Student: Which surface does this nanobody cover on its target, a PRC-barrel domain-containing protein from Alphaproteobacteria?

Target: MTDGLTKSADVLGRRLLGHDAVKLGVVREMFLDLETGQIAFLIVEGGGLLGGSGKFQPVPWAAVRHDVVGGHFQIAMAKDAFKAAPAYDREQLGAAGYAWSEQSARFFADLGDGLQPTVAG

Starting nanobody: QVQLQESGGGLVQAGGSLRLSCAASGSLSGLGWLGWYRQAPGKQRELVAVIDRLGTYYADSVKGRFTISRDNAKNTVYLQMDSLRPEDTAVYYCNADDGANALIEYWGQGTQVTVSS

Structure prediction before any mutation:
């Protein structure tokens, strides 16, 4: 139970890694689910075209593997696939209702192995 | 802009040892991620080891045989490779990112390690 214990401040600045440990971005913020006590989303600033743009890509915690590459995070996605993830500025991320959360969760549900939509039948 | 230069590669018999060095053109204290990747012929590049503020990490395939370390006075990162196997044959690349902006990455040109049976 204490194996995953860390300071919240030490989560910020961790890298998000993709397939083959390619760096996808850097964690800048977390959203917490206060009912469960769990991280709901990591807020990631990506490289390339999005680097320095003031836009961030939320990543649902369910898609994240931790304790795979030291204390860094990993997701089972190639860099090009991750670049297509929805991106938002800080004003959009902070807007009441957090409308981005459903769009982000849907994106990663459609692309990850354990996140694919369940097919009826 | 930081430049990285690997050295210490070469041909070695299985069971032998090599130490790779990665010299940085600037201070290591300004870098966040310090790591080694490798790429064997026909395979994708894979992470071997990392040293940073969170500690050290080793891929399962090298755990117990490889040791990453750093010498801040010499601005050099090392990879001590012991008990080498033919499957360790690859080009080894040093990789770092900027401590202030981890989105900025630096790569060396690589050094060949060949392990004969």

Tutor: It covers strands bearing the target's R15, K23 and V26, and the loop from V69 to H72. Numbering is sequential along each chain, with no antibody scheme. All structures and binding effects here are computational predictions, not measurements.

Student: Our reference is the best design so far, initially this one. How does a candidate with Y to W at position 57 and L to E at position 103 fare?

Tutor: About equally, by prediction. In CDR2, W57 keeps tyrosine's packing and hydrogen-bonds to the target's V68 backbone. In CDR3, E103 trades leucine's contacts with target V26, E45 and G46 for G52. Binder R53 gains a salt bridge to target D10, so gains may offset losses.

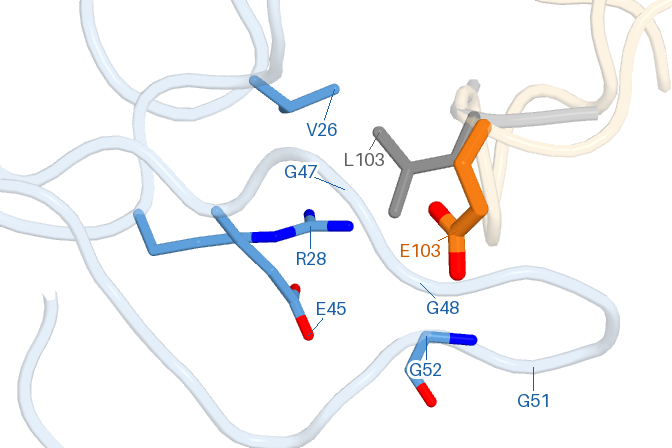
L to E at position 103 near target V26, E45 and G52, with the old side chain gray, the new orange and target residues blue. The close-ups each come from a single predicted structure, whose polar contacts are dashed; the text goes by what most predictions agree on, which may be fewer bonds.

Student: Are Y to H at position 57 and L to I at position 103 a gain or a loss?

Tutor: A predicted loss. H57 hydrogen-bonds to the target's loop backbone but leaves V68, while I103 leaves target V26. Reduced hydrophobic contact may outweigh the new bonds.

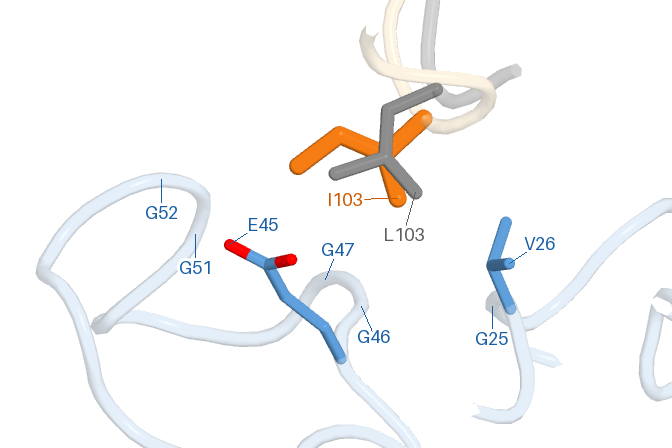
L to I at position 103 near target V26, E45 and G46.

Student: Are L to M at position 54 and D to E at position 97 an improvement?

Tutor: No, a large predicted step backward, with no reliable binding arrangement. In the reference, CDR2's L54 rests against target R14, G71 and H72, and CDR3's D97 forms salt bridges with R15 and K23. Glutamate keeps the charge but may reach too far.

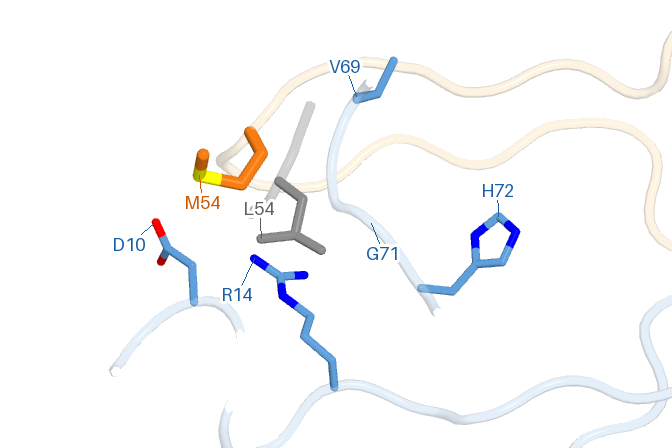
L to M at position 54 near target R14, G71 and H72.

Student: Would D to E at position 97 and A to I at position 102 strengthen the grip?

Tutor: No, the modelled grip weakens greatly and placement becomes uncertain. Besides altering D97 again, this adds bulk where alanine only grazes target R15 and V26. Either could be responsible.

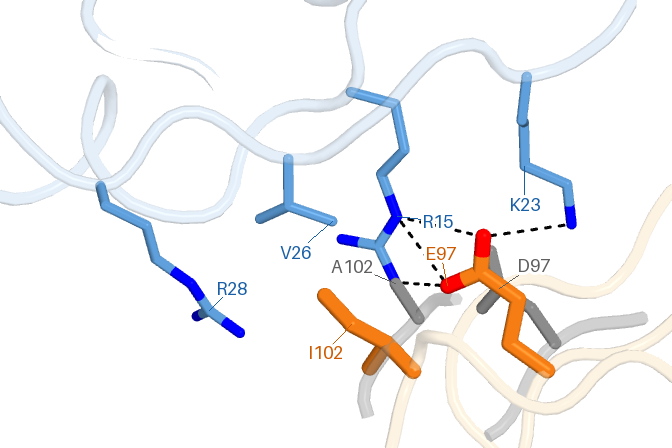
D to E at position 97 and A to I at position 102 near target R15, K23 and V26.

Student: Are L to F at position 54 and E to P at position 105 predicted to improve on the reference?

Tutor: No, they come out roughly equal. F54 keeps target R14 and H72, exchanging G71 for G13. In CDR3, P105 gives up glutamate's contact with target K23, and framework Y37 loses its hydrogen bond to target A21. Neither contact seems indispensable here.

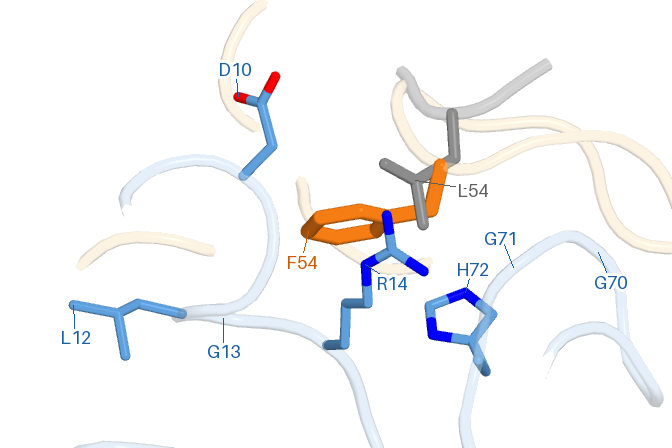
L to F at position 54 near target G13, R14 and H72.

Student: Might G to W at position 32 and E to Y at position 105 bind more poorly?

Tutor: Yes, much poorer binding is expected, without a dependable docking. Large rings replace a CDR1 glycine skimming target R15 and the glutamate against K23, so crowding is plausible.

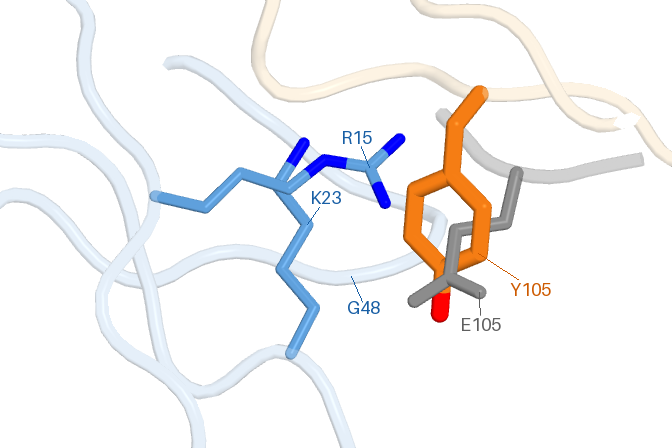
E to Y at position 105 near target R15 and K23.

Student: How do D to T at position 97 and L to P at position 103 fare?

Tutor: Far worse in prediction, with no clear fit. Threonine lacks the charge for target R15 and K23, and proline replaces the leucine covering V26 while constraining the loop.

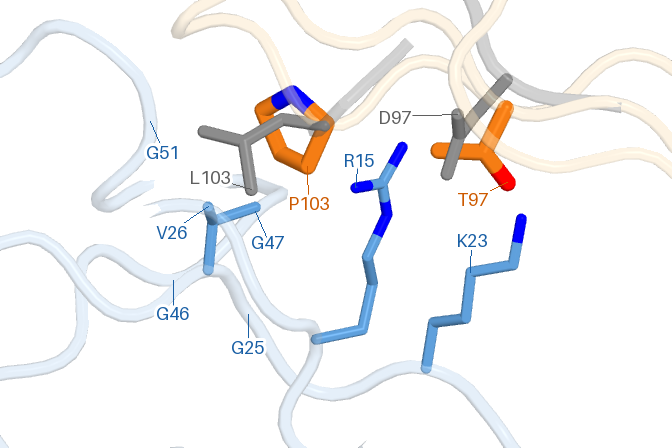
D to T at position 97 and L to P at position 103, overlaid on the earlier pose near target R15, K23 and V26.

Student: Do Y to M at position 57 and L to I at position 103 gain or lose?

Tutor: They lose, as modelled. I103 keeps leucine's partners this time and adds target G51, while M57 leaves target V68 and V69, touching G70 and H72. Losing the ring may matter, though isoleucine could contribute.

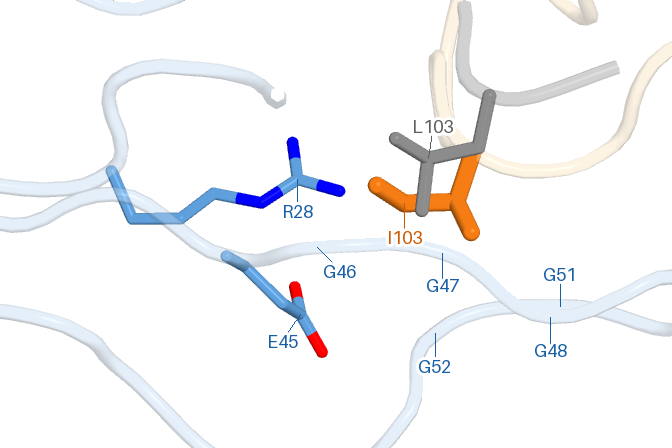
L to I at position 103 near target E45, G46 and G51.

Student: Do R to D at position 53 and E to D at position 105 improve matters?

Tutor: No, they are predicted to be on par. D105 turns simple contact with target K23 into a salt bridge, while neither residue at CDR2's position 53 steadily touches the target. The contacts don't explain why nothing is gained.

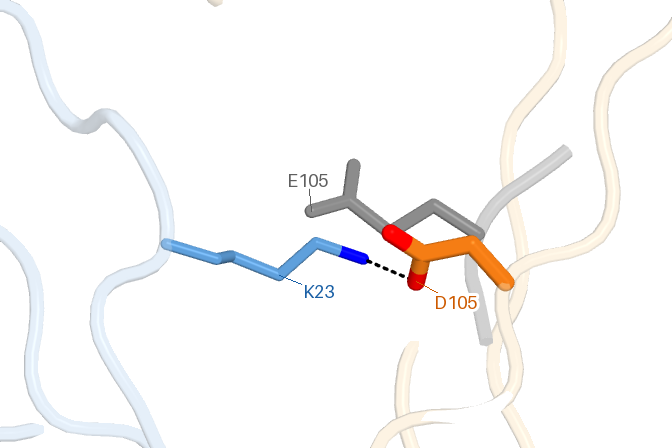
E to D at position 105 near target K23.

Student: Would Y to E at position 57 and N to F at position 101 tighten the hold?

Tutor: No, the predicted hold is far weaker and its geometry unresolved. A charge replaces the ring against target V68 to G70, and a hydrophobic ring replaces a CDR3 asparagine brushing target R28. Both could be chemical mismatches.

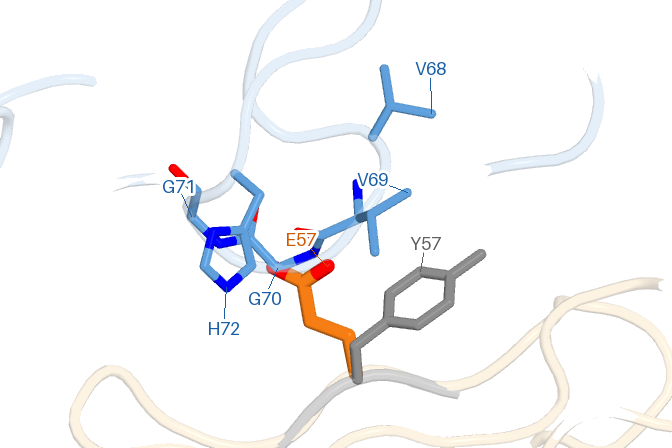
Y to E at position 57, overlaid on the earlier pose near target V68, V69 and G70.

Student: Are D to Q at position 97 and A to F at position 102 an advance?

Tutor: No, a big computed setback, with no trustworthy placement. Neutral glutamine cannot reproduce the salt bridges to target R15 and K23, and phenylalanine may crowd V26.

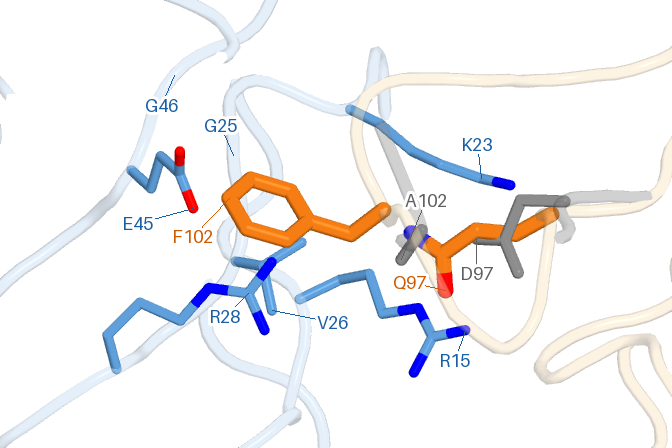
D to Q at position 97 and A to F at position 102, overlaid on the earlier pose near target R15, K23 and V26.

Student: Might Y to F at position 57 and E to D at position 105 bind less well?

Tutor: No, better binding is expected, and this becomes the reference. F57 loses the hydroxyl and contact with target V68 but keeps V69 and G70. D105 again forms a salt bridge with K23, perhaps because its shorter side chain places the charge well. Neither substitution earns sole credit.

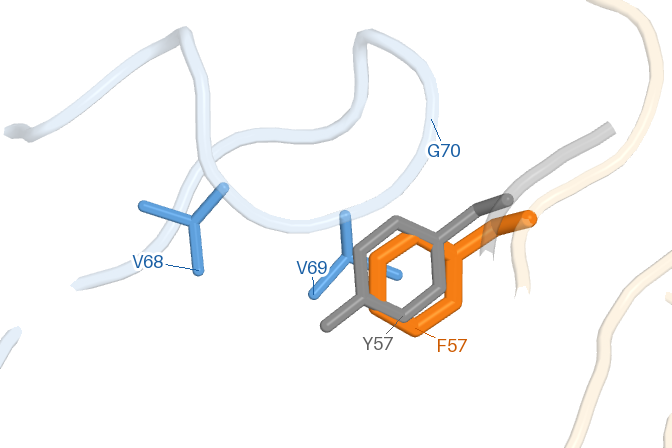
Y to F at position 57 near target V68, V69 and G70.

Student: How do G to D at position 55 and F to Y at position 57 compare?

Tutor: Far worse by prediction, with the docking in doubt. Tyrosine was tolerated beside target V69 and G70 earlier, so suspicion falls on D55. The CDR2 glycine has no steady target contact, but its flexibility might matter.

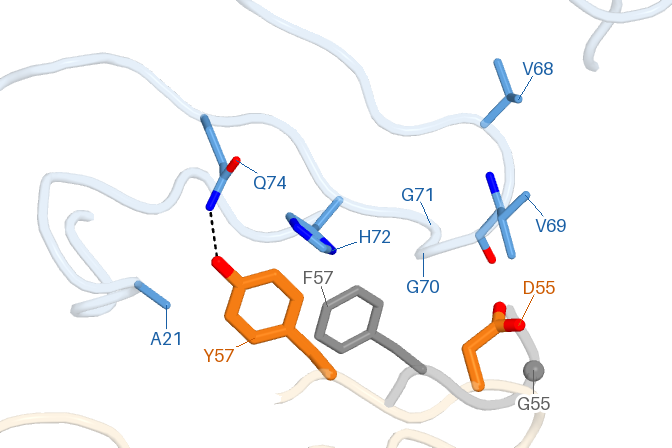
G to D at position 55 and F to Y at position 57 near target V69, G70 and G71.

Student: Are G to D at position 55 and A to P at position 102 a gain or a loss?

Tutor: A large predicted loss, again lacking a credible fit. Proline replaces an alanine lightly touching target R15, V26 and R28. Both substitutions restrict the backbone, but their effects cannot be separated.

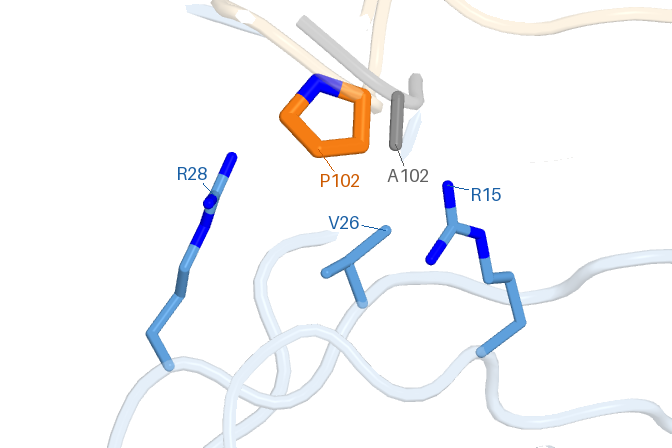
A to P at position 102 near target R15, V26 and R28.

Student: Do L to E at position 54 and D to N at position 105 beat the reference?

Tutor: No, they fall far behind in prediction, and no arrangement is convincing. Glutamate puts charge where leucine lay against target R14, G71 and H72, while asparagine removes the charge paired with K23.

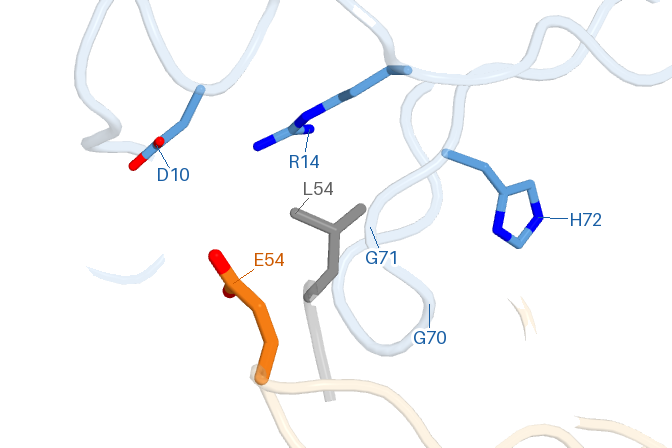
L to E at position 54 near target R14, G71 and H72.

Student: Would D to T at position 52 and A to P at position 102 strengthen binding?

Tutor: Yes, predicted binding strengthens, giving a new reference. In CDR2, T52 forfeits aspartate's hydrogen bond to target H72 and only skims G70. P102 nestles against target G13 and V26, its backbone hydrogen-bonding to K23. The nanobody shifts: its L54 moves from target R14 and G71 to D10, its F57 reaches H72, and its N95 hydrogen-bonds to R15. Proline's value seems to depend on the accompanying substitution.

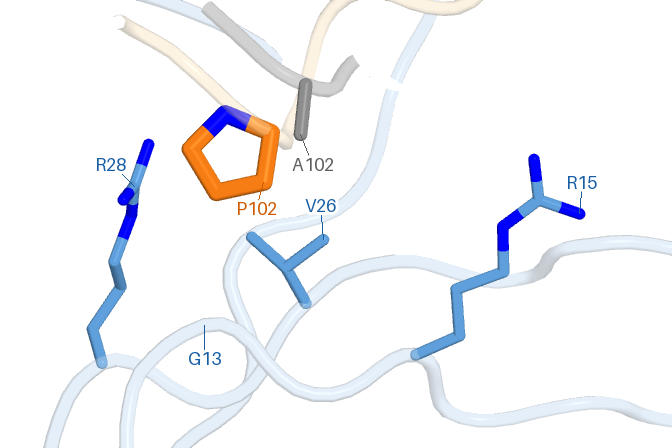
A to P at position 102 near target G13, R15 and V26.

Student: Are T to V at position 56 and D to N at position 105 an improvement?

Tutor: No, a large predicted step backward, leaving placement unsettled. CDR2's T56 only brushes target V69 and G70, so losing the salt bridge to K23 is the likelier cause, though valine could disturb the loop.

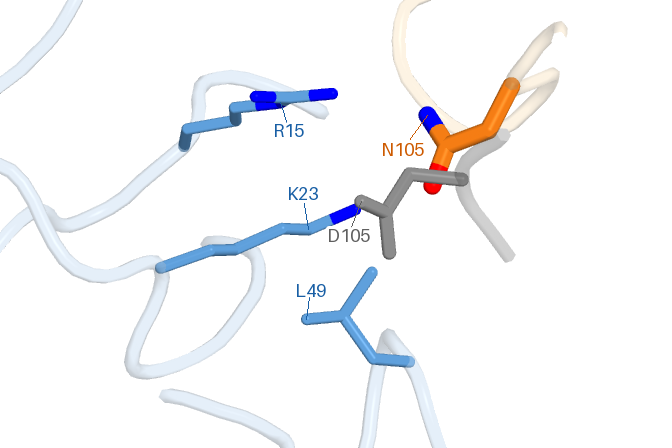
D to N at position 105 near target R15 and K23.

Student: Might L to I at position 34 and G to D at position 55 bind more poorly?

Tutor: No, binding is predicted to improve, and both are kept. CDR1's position 34 makes no steady target contact either way. D55 lies against target G70 and G71, where glycine just grazed V69. The shifted pose may now accommodate aspartate, or I34 may help indirectly.

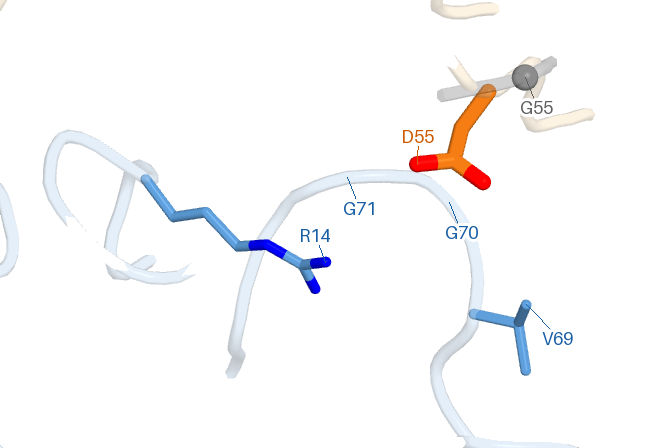
G to D at position 55 near target V69, G70 and G71.

Student: Which design is best overall?

Tutor: That last candidate, with I34, T52, D55, F57, P102 and D105. It is predicted to bind far better than the start, with a confidently modelled interface.

Final nanobody: QVQLQESGGGLVQAGGSLRLSCAASGSLSGLGWIGWYRQAPGKQRELVAVITRLDTFYADSVKGRFTISRDNAKNTVYLQMDSLRPEDTAVYYCNADDGANPLIDYWGQGTQVTVSS

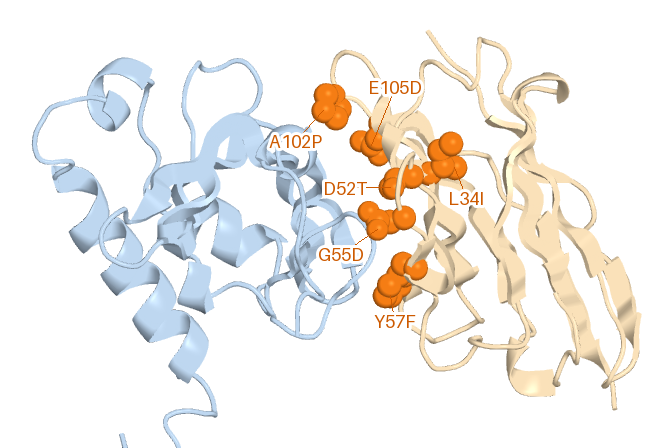
The final complex, with the target pale blue, the binder pale orange and substituted side chains as orange spheres.

Student: What does this target want from a binder?

Tutor: The predictions favor short acidic side chains facing its basic patch: binder D97 against target R15 and K23, and D105 against K23. They favor binder P102 and L103 over target V26, and phenylalanine at 57 against the G70 loop. Binder W33, Y37 and R53 add support at target H72, A21 and D10, respectively.

They disfavor replacing D97, asparagine at 105, isoleucine at 103 and bulky residues at 102, although each was tried only alongside another substitution. Context matters too: D55 and P102 fare badly together in an earlier reference, yet both belong to the best predicted design.